The binder covers a helix on a rhodanese domain-containing protein from Gordonia, along with the loops and strand beside it. This surface offers two tryptophans and an alanine to pack against, with histidines and a glutamate available for hydrogen bonds.

Target sequence: MTASVVSSALAPSAASVFAVAPPTVAPAPSAPLSLRVEDYASAVAAGATPVDVRSHRRRQLDGALFGALAIDAVEVLDRLTPDTPDSLRTARPDSRWVLVSEDGHEAEWLAWHLQARGVHGAVFVVGGHRRMRSARVNGRIRPDDLAVISAHES

Starting binder, a helical miniprotein of 68 residues: PSPLAQHLRIIANLIAAQAERPESLSSIARLARGDGRELVEEIRTSTDDATIIRAFERFPELYFRRYR

The predicted pose of the binder on its target:
Amino acid sequence: MTASVVSSALAPSAASVFAVAPPTVAPAPSAPLSLRVEDYASAVAAGATPVDVRSHRRRQLDGALFGALAIDAVEVLDRLTPDTPDSLRTARPDSRWVLVSEDGHEAEWLAWHLQARGVHGAVFVVGGHRRMRSARVNGRIRPDDLAVISAHES
Amino acid sequence: PSPLAQHLRIIANLIAAQAERPESLSSIARLARGDGRELVEEIRTSTDDATIIRAFERFPELYFRRYR
Repeated sequence: MTASVVSSALAPSAASVFAVAPPTVAPAPSAPLSLRVEDYASAVAAGATPVDVRSHRRRQLDGALFGALAIDAVEVLDRLTPDTPDSLRTARPDSRWVLVSEDGHEAEWLAWHLQARGVHGAVFVVGGHRRMRSARVNGRIRPDDLAVISAHES
Repeated sequence: PSPLAQHLRIIANLIAAQAERPESLSSIARLARGDGRELVEEIRTSTDDATIIRAFERFPELYFRRYR
């Protein structure tokens, strides 16, 4: 039985945010931050990139989210904030990220931080991977979803 | 205000906007309507950077004690 990491849900401390000045631009009209599990496949088919923010150990124990980028929660802000030394090449202000944590809570905090950094397309899955497993959503990729993921990876 | 305090205030403003949505599924927004309301308001309205930082540090702690 794996020790659940109770939470790194104070992911990324305010101190780690100091290195990158947040934008001061007025926020775009807010979209819903939350995404229901039932809407996950449609969001990915529409071009959002799923990001599994669970630890490597949790992914080993409960199964990886197939087709998602695997970015541990403590690295998410550095990798998904645009224009930093650690940013992914695909991390742009208009990127759409669907964050998946174990139970949704850690991903929710990460989505708030990303939106405050100007990434208004960052959303989280309510109930996380746990709820996705219950609904049998967590590993099935439709053919059109697979094409989107492959293009992202190339 | 420092860049950090400005960042935390932006988050608090986003949370407060979501808290006004009656159909919000956000647990953070629900907390901001109740036990976290005063902390969110401290972040949004204070002119003191230390107060903003302390309130923000307490808000996530309250959240995780209540919802995990």

All structures and binding outcomes here are computed, and none has been checked by experiment. Mutations are always in the binder. Each variant is compared with the baseline, meaning the best design so far, and its mutations carry forward only if it ranks higher.

## Variant 1: His7→Tyr + Ile11→Leu + Phe64→Glu

His7 and Ile11, in binder helix 1, both contact target His113 and Ala116, while Phe64 in helix 4 rests on target Trp109. On a quick pass, the trio seems to hurt predicted binding badly. No reliable bound arrangement emerges, and the blame can't be assigned to any one mutation.

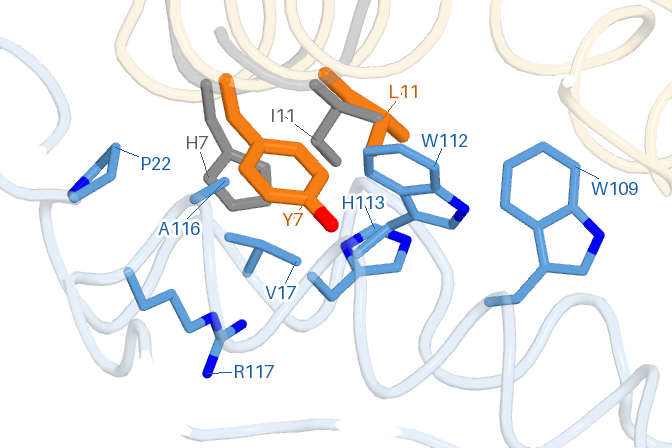
His7→Tyr and Ile11→Leu overlaid on the baseline pose, with old side chains gray, new ones orange and target residues, including His113 and Ala116, blue. These views use one predicted model apiece and draw its polar contacts as dashes; only those that persist from model to model count as bonds in the text.

## Variant 2: Gln6→Ser + Arg21→Gln + Phe64→Thr

Gln6 only grazes target Thr24, loop residue Arg21 hydrogen-bonds to target Ser30, and Phe64 touches target Trp109. What this set does, basically, is cut predicted binding sharply. The binder's placement becomes uncertain, so contacts can't separate the effects.

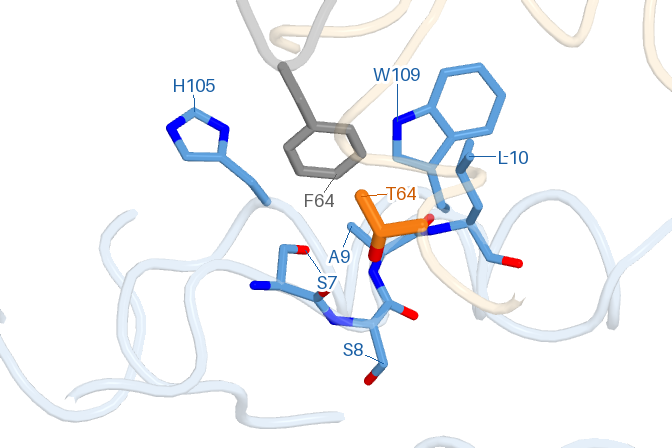
Phe64→Thr overlaid on the baseline pose, near target His105 and Trp109.

## Variant 3: Leu4→Gly + His7→Ile + Ile28→Val

Leu4 has no steady partner, His7 hydrogen-bonds to target His113, and Ile28 in helix 2 sits against target Glu108 and Trp109. With these applied, binding is expected to fall. No clear complex results; glycine may loosen helix 1, but that isn't isolated.

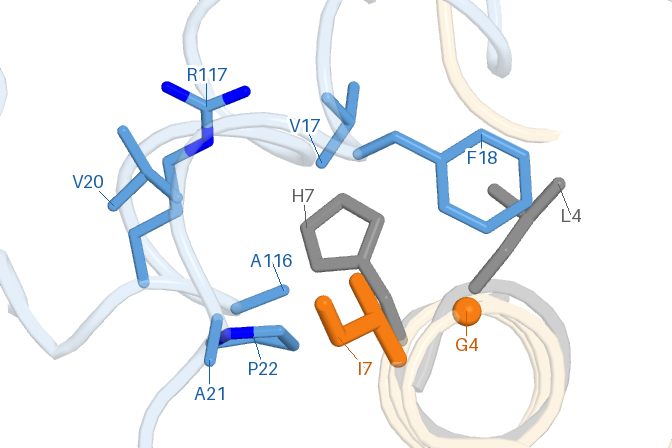
His7→Ile and Leu4→Gly overlaid on the baseline pose, near target Val17, Pro22 and Ala116.

## Variant 4: His7→Tyr

Besides bonding to target His113, His7 leans on target Val17 and Ala116. The quick read is that tyrosine hurts predicted binding. Its contacts are unresolved, though the larger ring may fit poorly in this particular baseline.

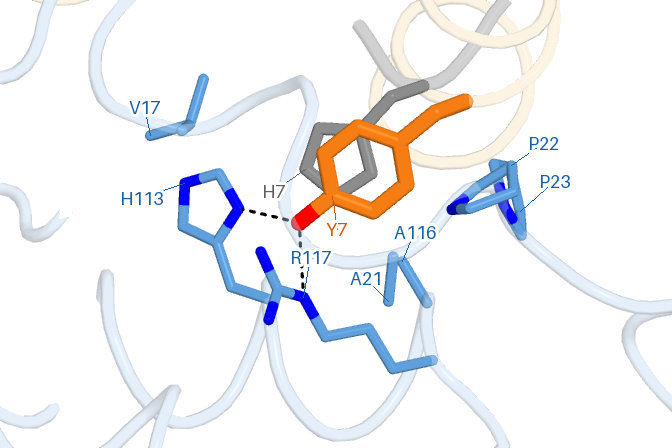
His7→Tyr with target Val17, His113 and Ala116.

## Variant 5: Arg21→Lys

Arg21 hydrogen-bonds to both the backbone and side chain of target Ser30. What lysine does is leave predicted binding about where it was. Lys21 holds no lasting contact, which suggests those bonds are dispensable.

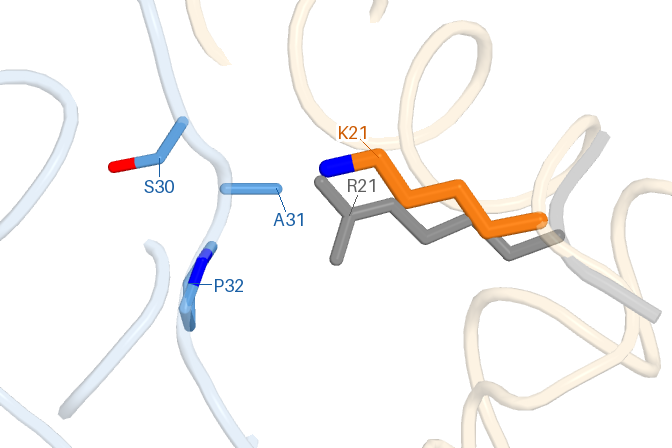
Arg21→Lys beside target Ser30, Ala31 and Pro32.

## Variant 6: Ser26→Ala

Ser26, just before binder helix 2, hydrogen-bonds to target Glu108. With alanine there, modelled binding is greatly reduced, and no dependable pose remains. The missing hydroxyl probably matters because it holds the carboxylate together with the backbone of binder Ser27 and Ile28.

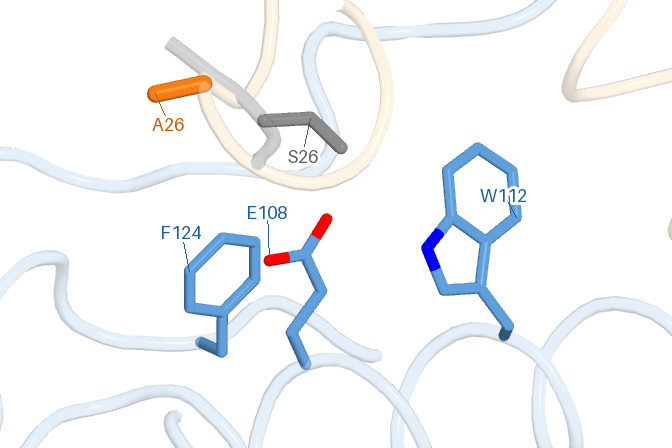
Ser26→Ala overlaid on the baseline pose, near target Glu108, Trp112 and Phe124.

## Variant 7: Arg21→Glu

This reverses the charge on the binder's partner for target Ser30. At a glance, it hurts predicted binding, leaving the docking uncertain. Since lysine is tolerated, charge seems a likelier cause than the lost hydrogen bonds.

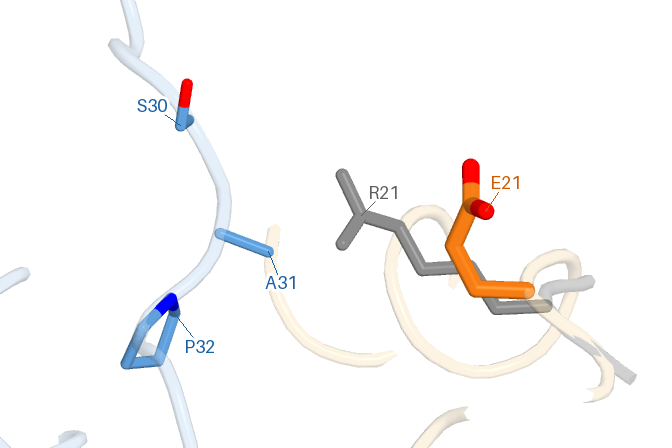
Arg21→Glu beside target Ser30, Ala31 and Pro32.

## Variant 8: His7→Leu + Ile28→Lys + Tyr63→Leu

His7 meets target His113, Ile28 meets target Glu108 and Trp109, and Tyr63 in helix 4 meets target His105 and Trp109. What the combination does is weaken predicted binding severely. There is no trustworthy complex to inspect, and any of the three could be responsible.

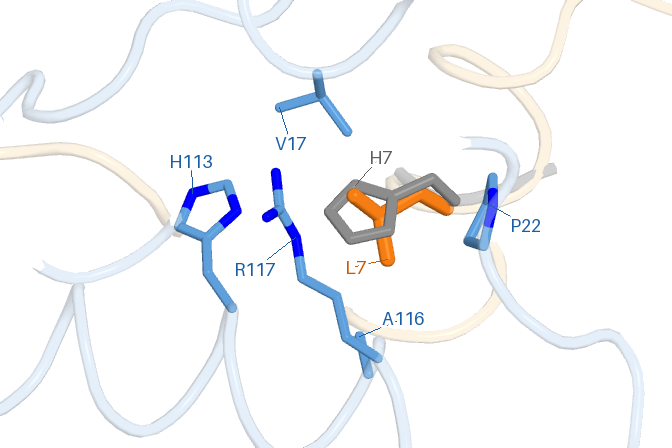
His7→Leu overlaid on the baseline pose, near target Val17, His113 and Ala116.

## Variant 9: Gln18→Tyr

Gln18, late in helix 1, lies against target Trp112. With tyrosine in place, binding is predicted to drop. The new contacts are unclear, but a rigid ring may be too bulky here.

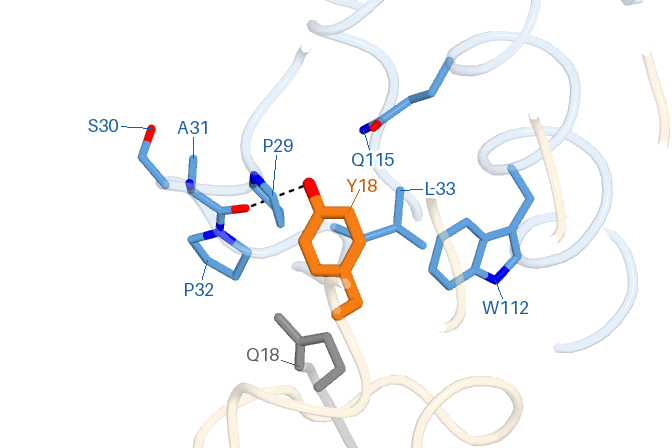
Gln18→Tyr with target Pro32, Leu33 and Trp112.

## Variant 10: Tyr63→Arg

Tyr63 hydrogen-bonds to target His105 and sets its ring against that residue and target Trp109. In short, arginine seems to hurt predicted binding a great deal. The binder finds no settled position, plausibly because a flexible, charged chain can't replace the phenol ring.

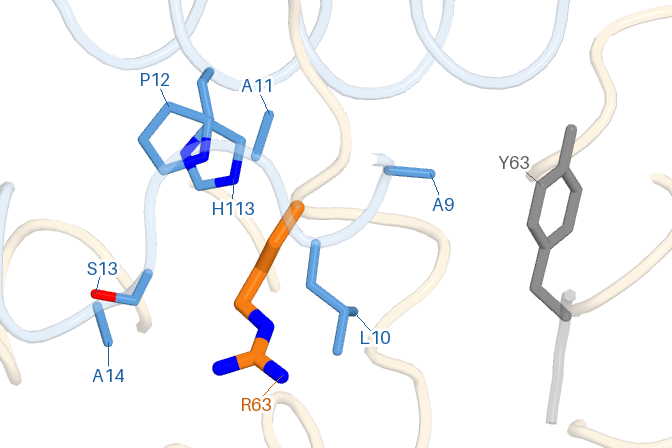
Tyr63→Arg overlaid on the baseline pose, with target Leu10, Pro12 and His113.

## Variant 11: Glu61→Tyr

Glu61 is in helix 4 and makes no consistent target contact. What tyrosine does, basically, is reduce modelled binding. The pose becomes doubtful, and the contacts don't explain why.

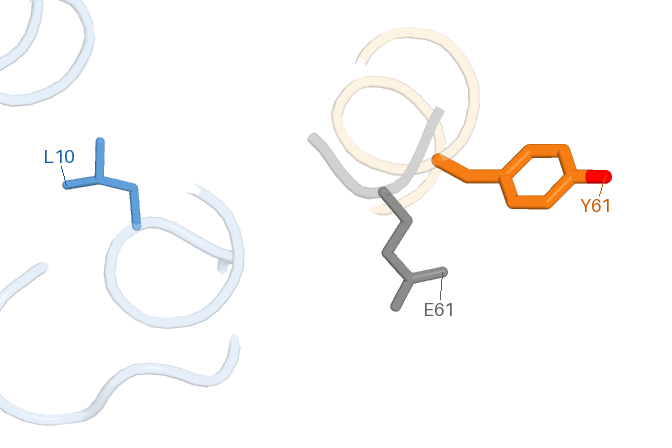
Glu61→Tyr with target Leu10.

## Variant 12: Tyr63→Phe

This keeps the ring that meets target His105 and Trp109 but removes its hydroxyl. With it applied, expected binding is much weaker, and no convincing complex forms. The hydrogen bond to target His105 therefore looks important, beyond aromatic packing alone.

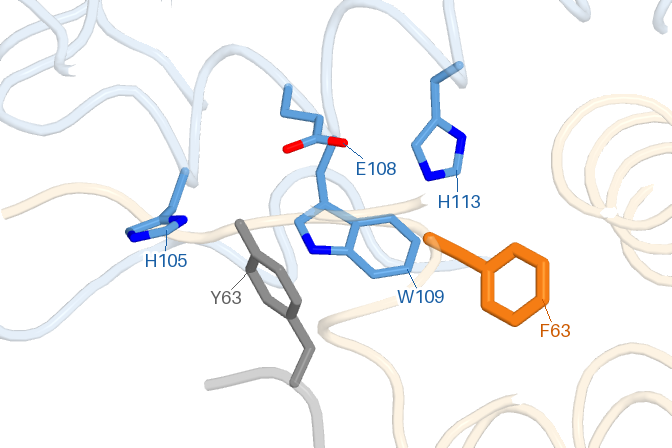
Tyr63→Phe overlaid on the baseline pose, near target His105, Glu108 and Trp109.

## Variant 13: Leu14→Val

Leu14, in helix 1, nestles among target Trp112, Gln115 and Ala116. A quick pass shows a large loss in predicted binding, with no firm placement. Valine is shorter and less comfortable in helices, so both reach and helix stability may suffer.

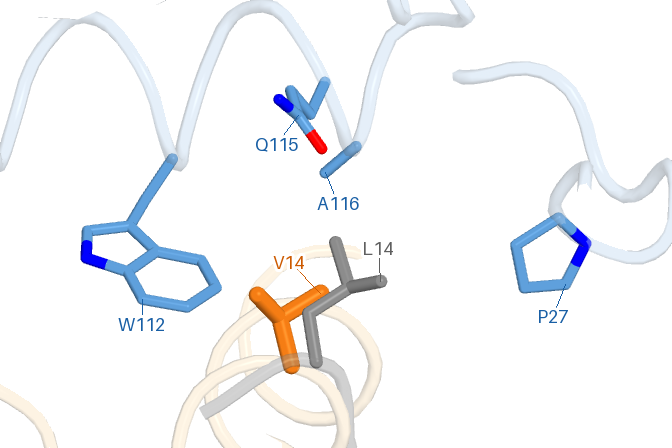
Leu14→Val overlaid on the baseline pose, near target Trp112, Gln115 and Ala116.

## Variant 14: Ser26→Arg

The serine bonded to target Glu108 becomes a long, positive residue. What that does is lower predicted binding drastically. No credible pose appears despite the complementary charge, so, as with alanine, the site probably misses a small, well-placed hydroxyl.

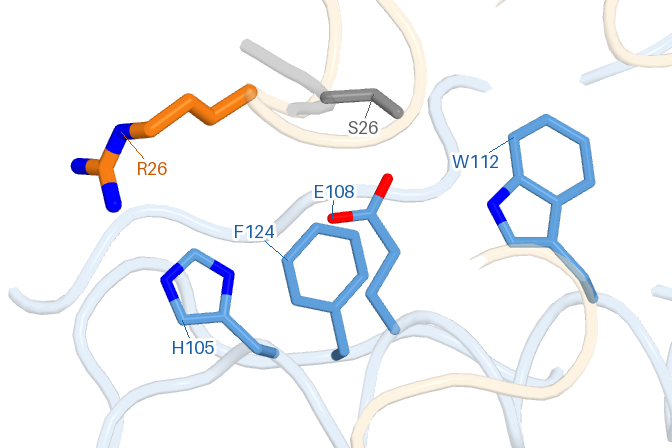
Ser26→Arg overlaid on the baseline pose, near target Glu108, Trp112 and Phe124.

## Variant 15: Glu23→Asp

Glu23, in the loop after helix 1, has no stable contact with the target. With aspartate there, predicted binding is greatly enhanced, and this becomes the baseline. Asp23 touches target Pro32, the pose shifts, and binder Arg21 gains packing against target Ala31 and Pro32. The shorter side chain may let the two loops settle together without changing charge.

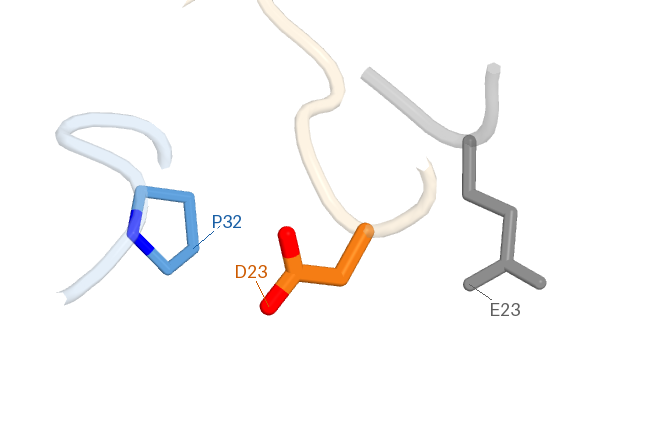
Glu23→Asp beside target Pro32.

## Variant 16: Ile28→Ala

Ile28 now contacts target Glu108, Trp109 and Trp112, and its backbone hydrogen-bonds to that glutamate. The quick read is that alanine helps predicted binding a lot, so it joins Asp23 in the baseline.

Ala28 keeps the backbone bond and the contact with target Trp112. New packing appears elsewhere: binder His7 on target His113, binder Ile15 on target Trp109, and binder Tyr63 on target Glu108. Removing bulk likely lets the surrounding helices seat more closely.

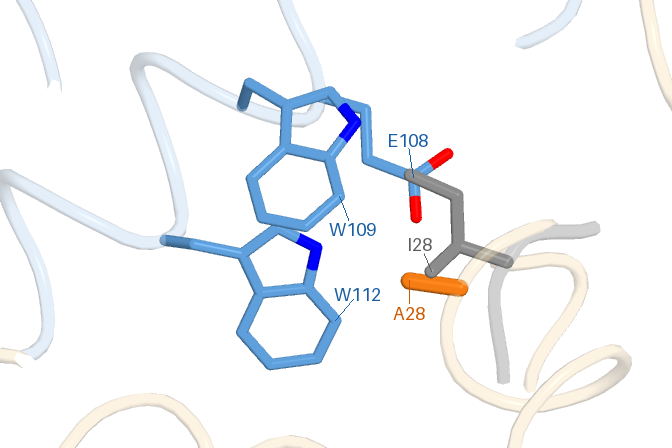
Ile28→Ala with target Glu108, Trp109 and Trp112.

## Variant 17: Phe64→Met

In this baseline, Phe64 touches target Val5, Val6 and Trp109. What methionine does is leave computed binding essentially unchanged, so it isn't kept. Met64 retains only target Val6, while binder Gln18 picks up target Pro32 and a hydrogen bond to the backbone of target Leu33. Either the ring contributes little or these gains offset its loss.

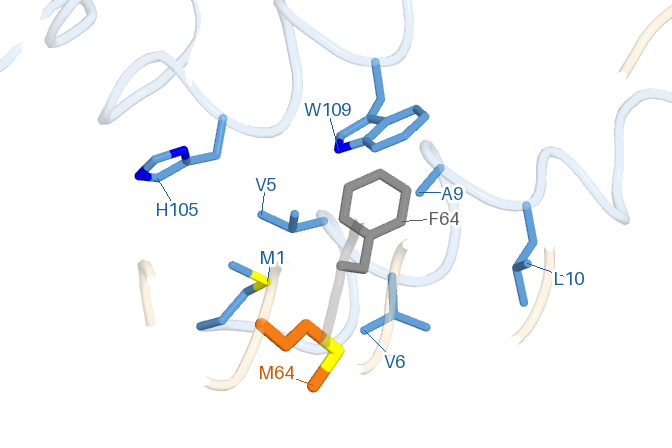
Phe64→Met with target Val5, Val6 and Trp109.

## Variant 18: Phe59→Leu + Pro60→Arg + Phe64→Arg

All three original residues lie in helix 4 against target Trp109, with Phe64 also reaching target Val5 and Val6. With the set applied, binding is predicted to improve, and all three enter the baseline.

Arg60 lies against target Trp109, Leu59 only brushes it, and Arg64 has no regular partner. Binder Ala28 gains contact with that tryptophan too. Binder Gln18 trades packing on target Leu33 for a hydrogen bond to its backbone and contact with target Pro32. Replacing a proline might steady helix 4, but no single mutation can take the credit.

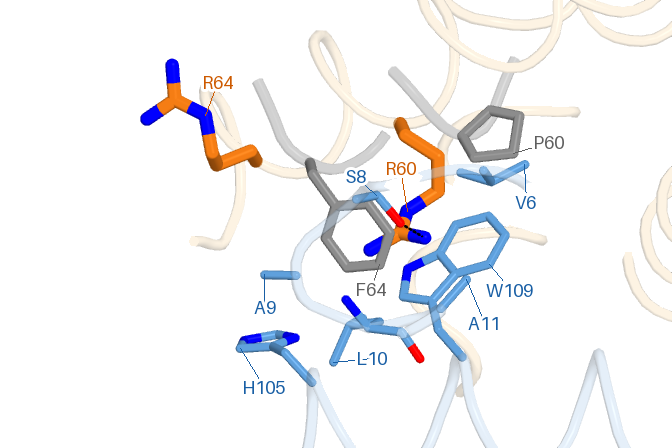
Phe64→Arg and Pro60→Arg with target Val6, His105 and Trp109.

## Variant 19: His7→Tyr

His7 now hydrogen-bonds to target His113 and rests against it and target Ala116. On a quick pass, tyrosine seems neutral for predicted binding, so histidine stays. Tyr7 keeps those contacts and adds target Pro12, Val17 and Arg117, hydrogen-bonding to the arginine. Binder Gln18 regains packing on target Leu33, while binder Ile11 loses target Trp112. The same mutation is unfavorable in variant 4, so its effect apparently depends on the surrounding interface.

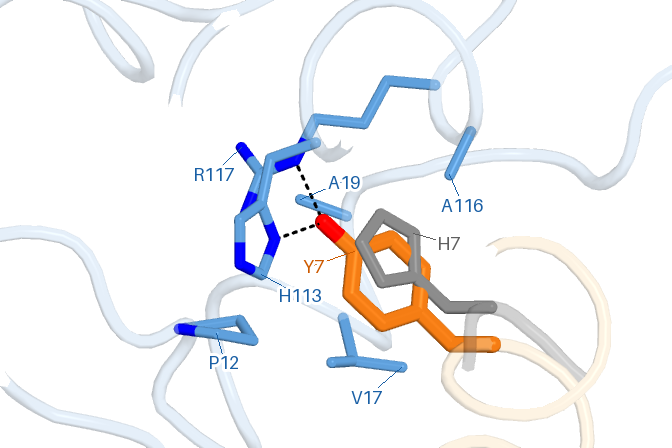
His7→Tyr with target Pro12, Val17, His113 and Arg117.

## What this target wants

The best design overall is variant 18, carrying Glu23→Asp + Ile28→Ala + Phe59→Leu + Pro60→Arg + Phe64→Arg. Its interface is confidently modelled, and its predicted binding is far better than the start's.

Final sequence: PSPLAQHLRIIANLIAAQAERPDSLSSAARLARGDGRELVEEIRTSTDDATIIRAFERLRELYRRRYR

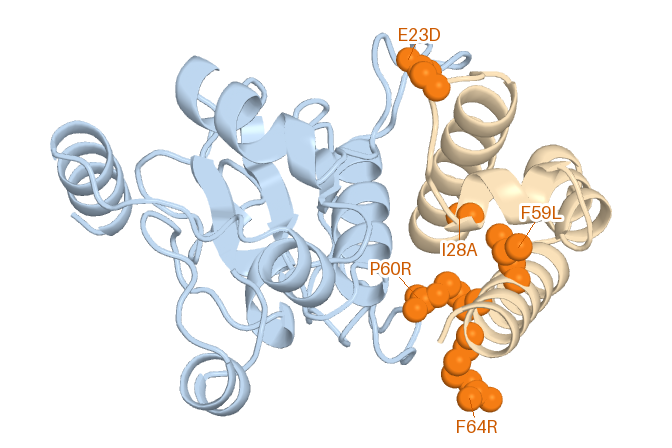
The final complex, with the target pale blue, the binder pale orange and side chains that differ from the start as orange spheres.

The predictions favor an aliphatic face on binder helix 1, where Ile10, Ile11, Leu14 and Ile15 together cover target Trp109, Trp112 and Ala116. Binder His7 and Gln18 add hydrogen bonds at either end, and a short aspartate at binder position 23 suits the spot beside target Pro32.

They also favor precise polar contacts. Target Glu108 is held by the binder's Ser26 hydroxyl and the backbone of positions 27 and 28, with a small alanine preferred over isoleucine at 28. Binder Tyr63 supplies a ring for target Trp109 and a hydroxyl for target His105 and Glu108. Binder positions 59, 60 and 64 look more permissive.

The changes to avoid, going by predictions on the starting binder, are removing either hydroxyl, shortening Leu14 to valine, putting glutamate at position 21, and putting tyrosine at 18 or 61.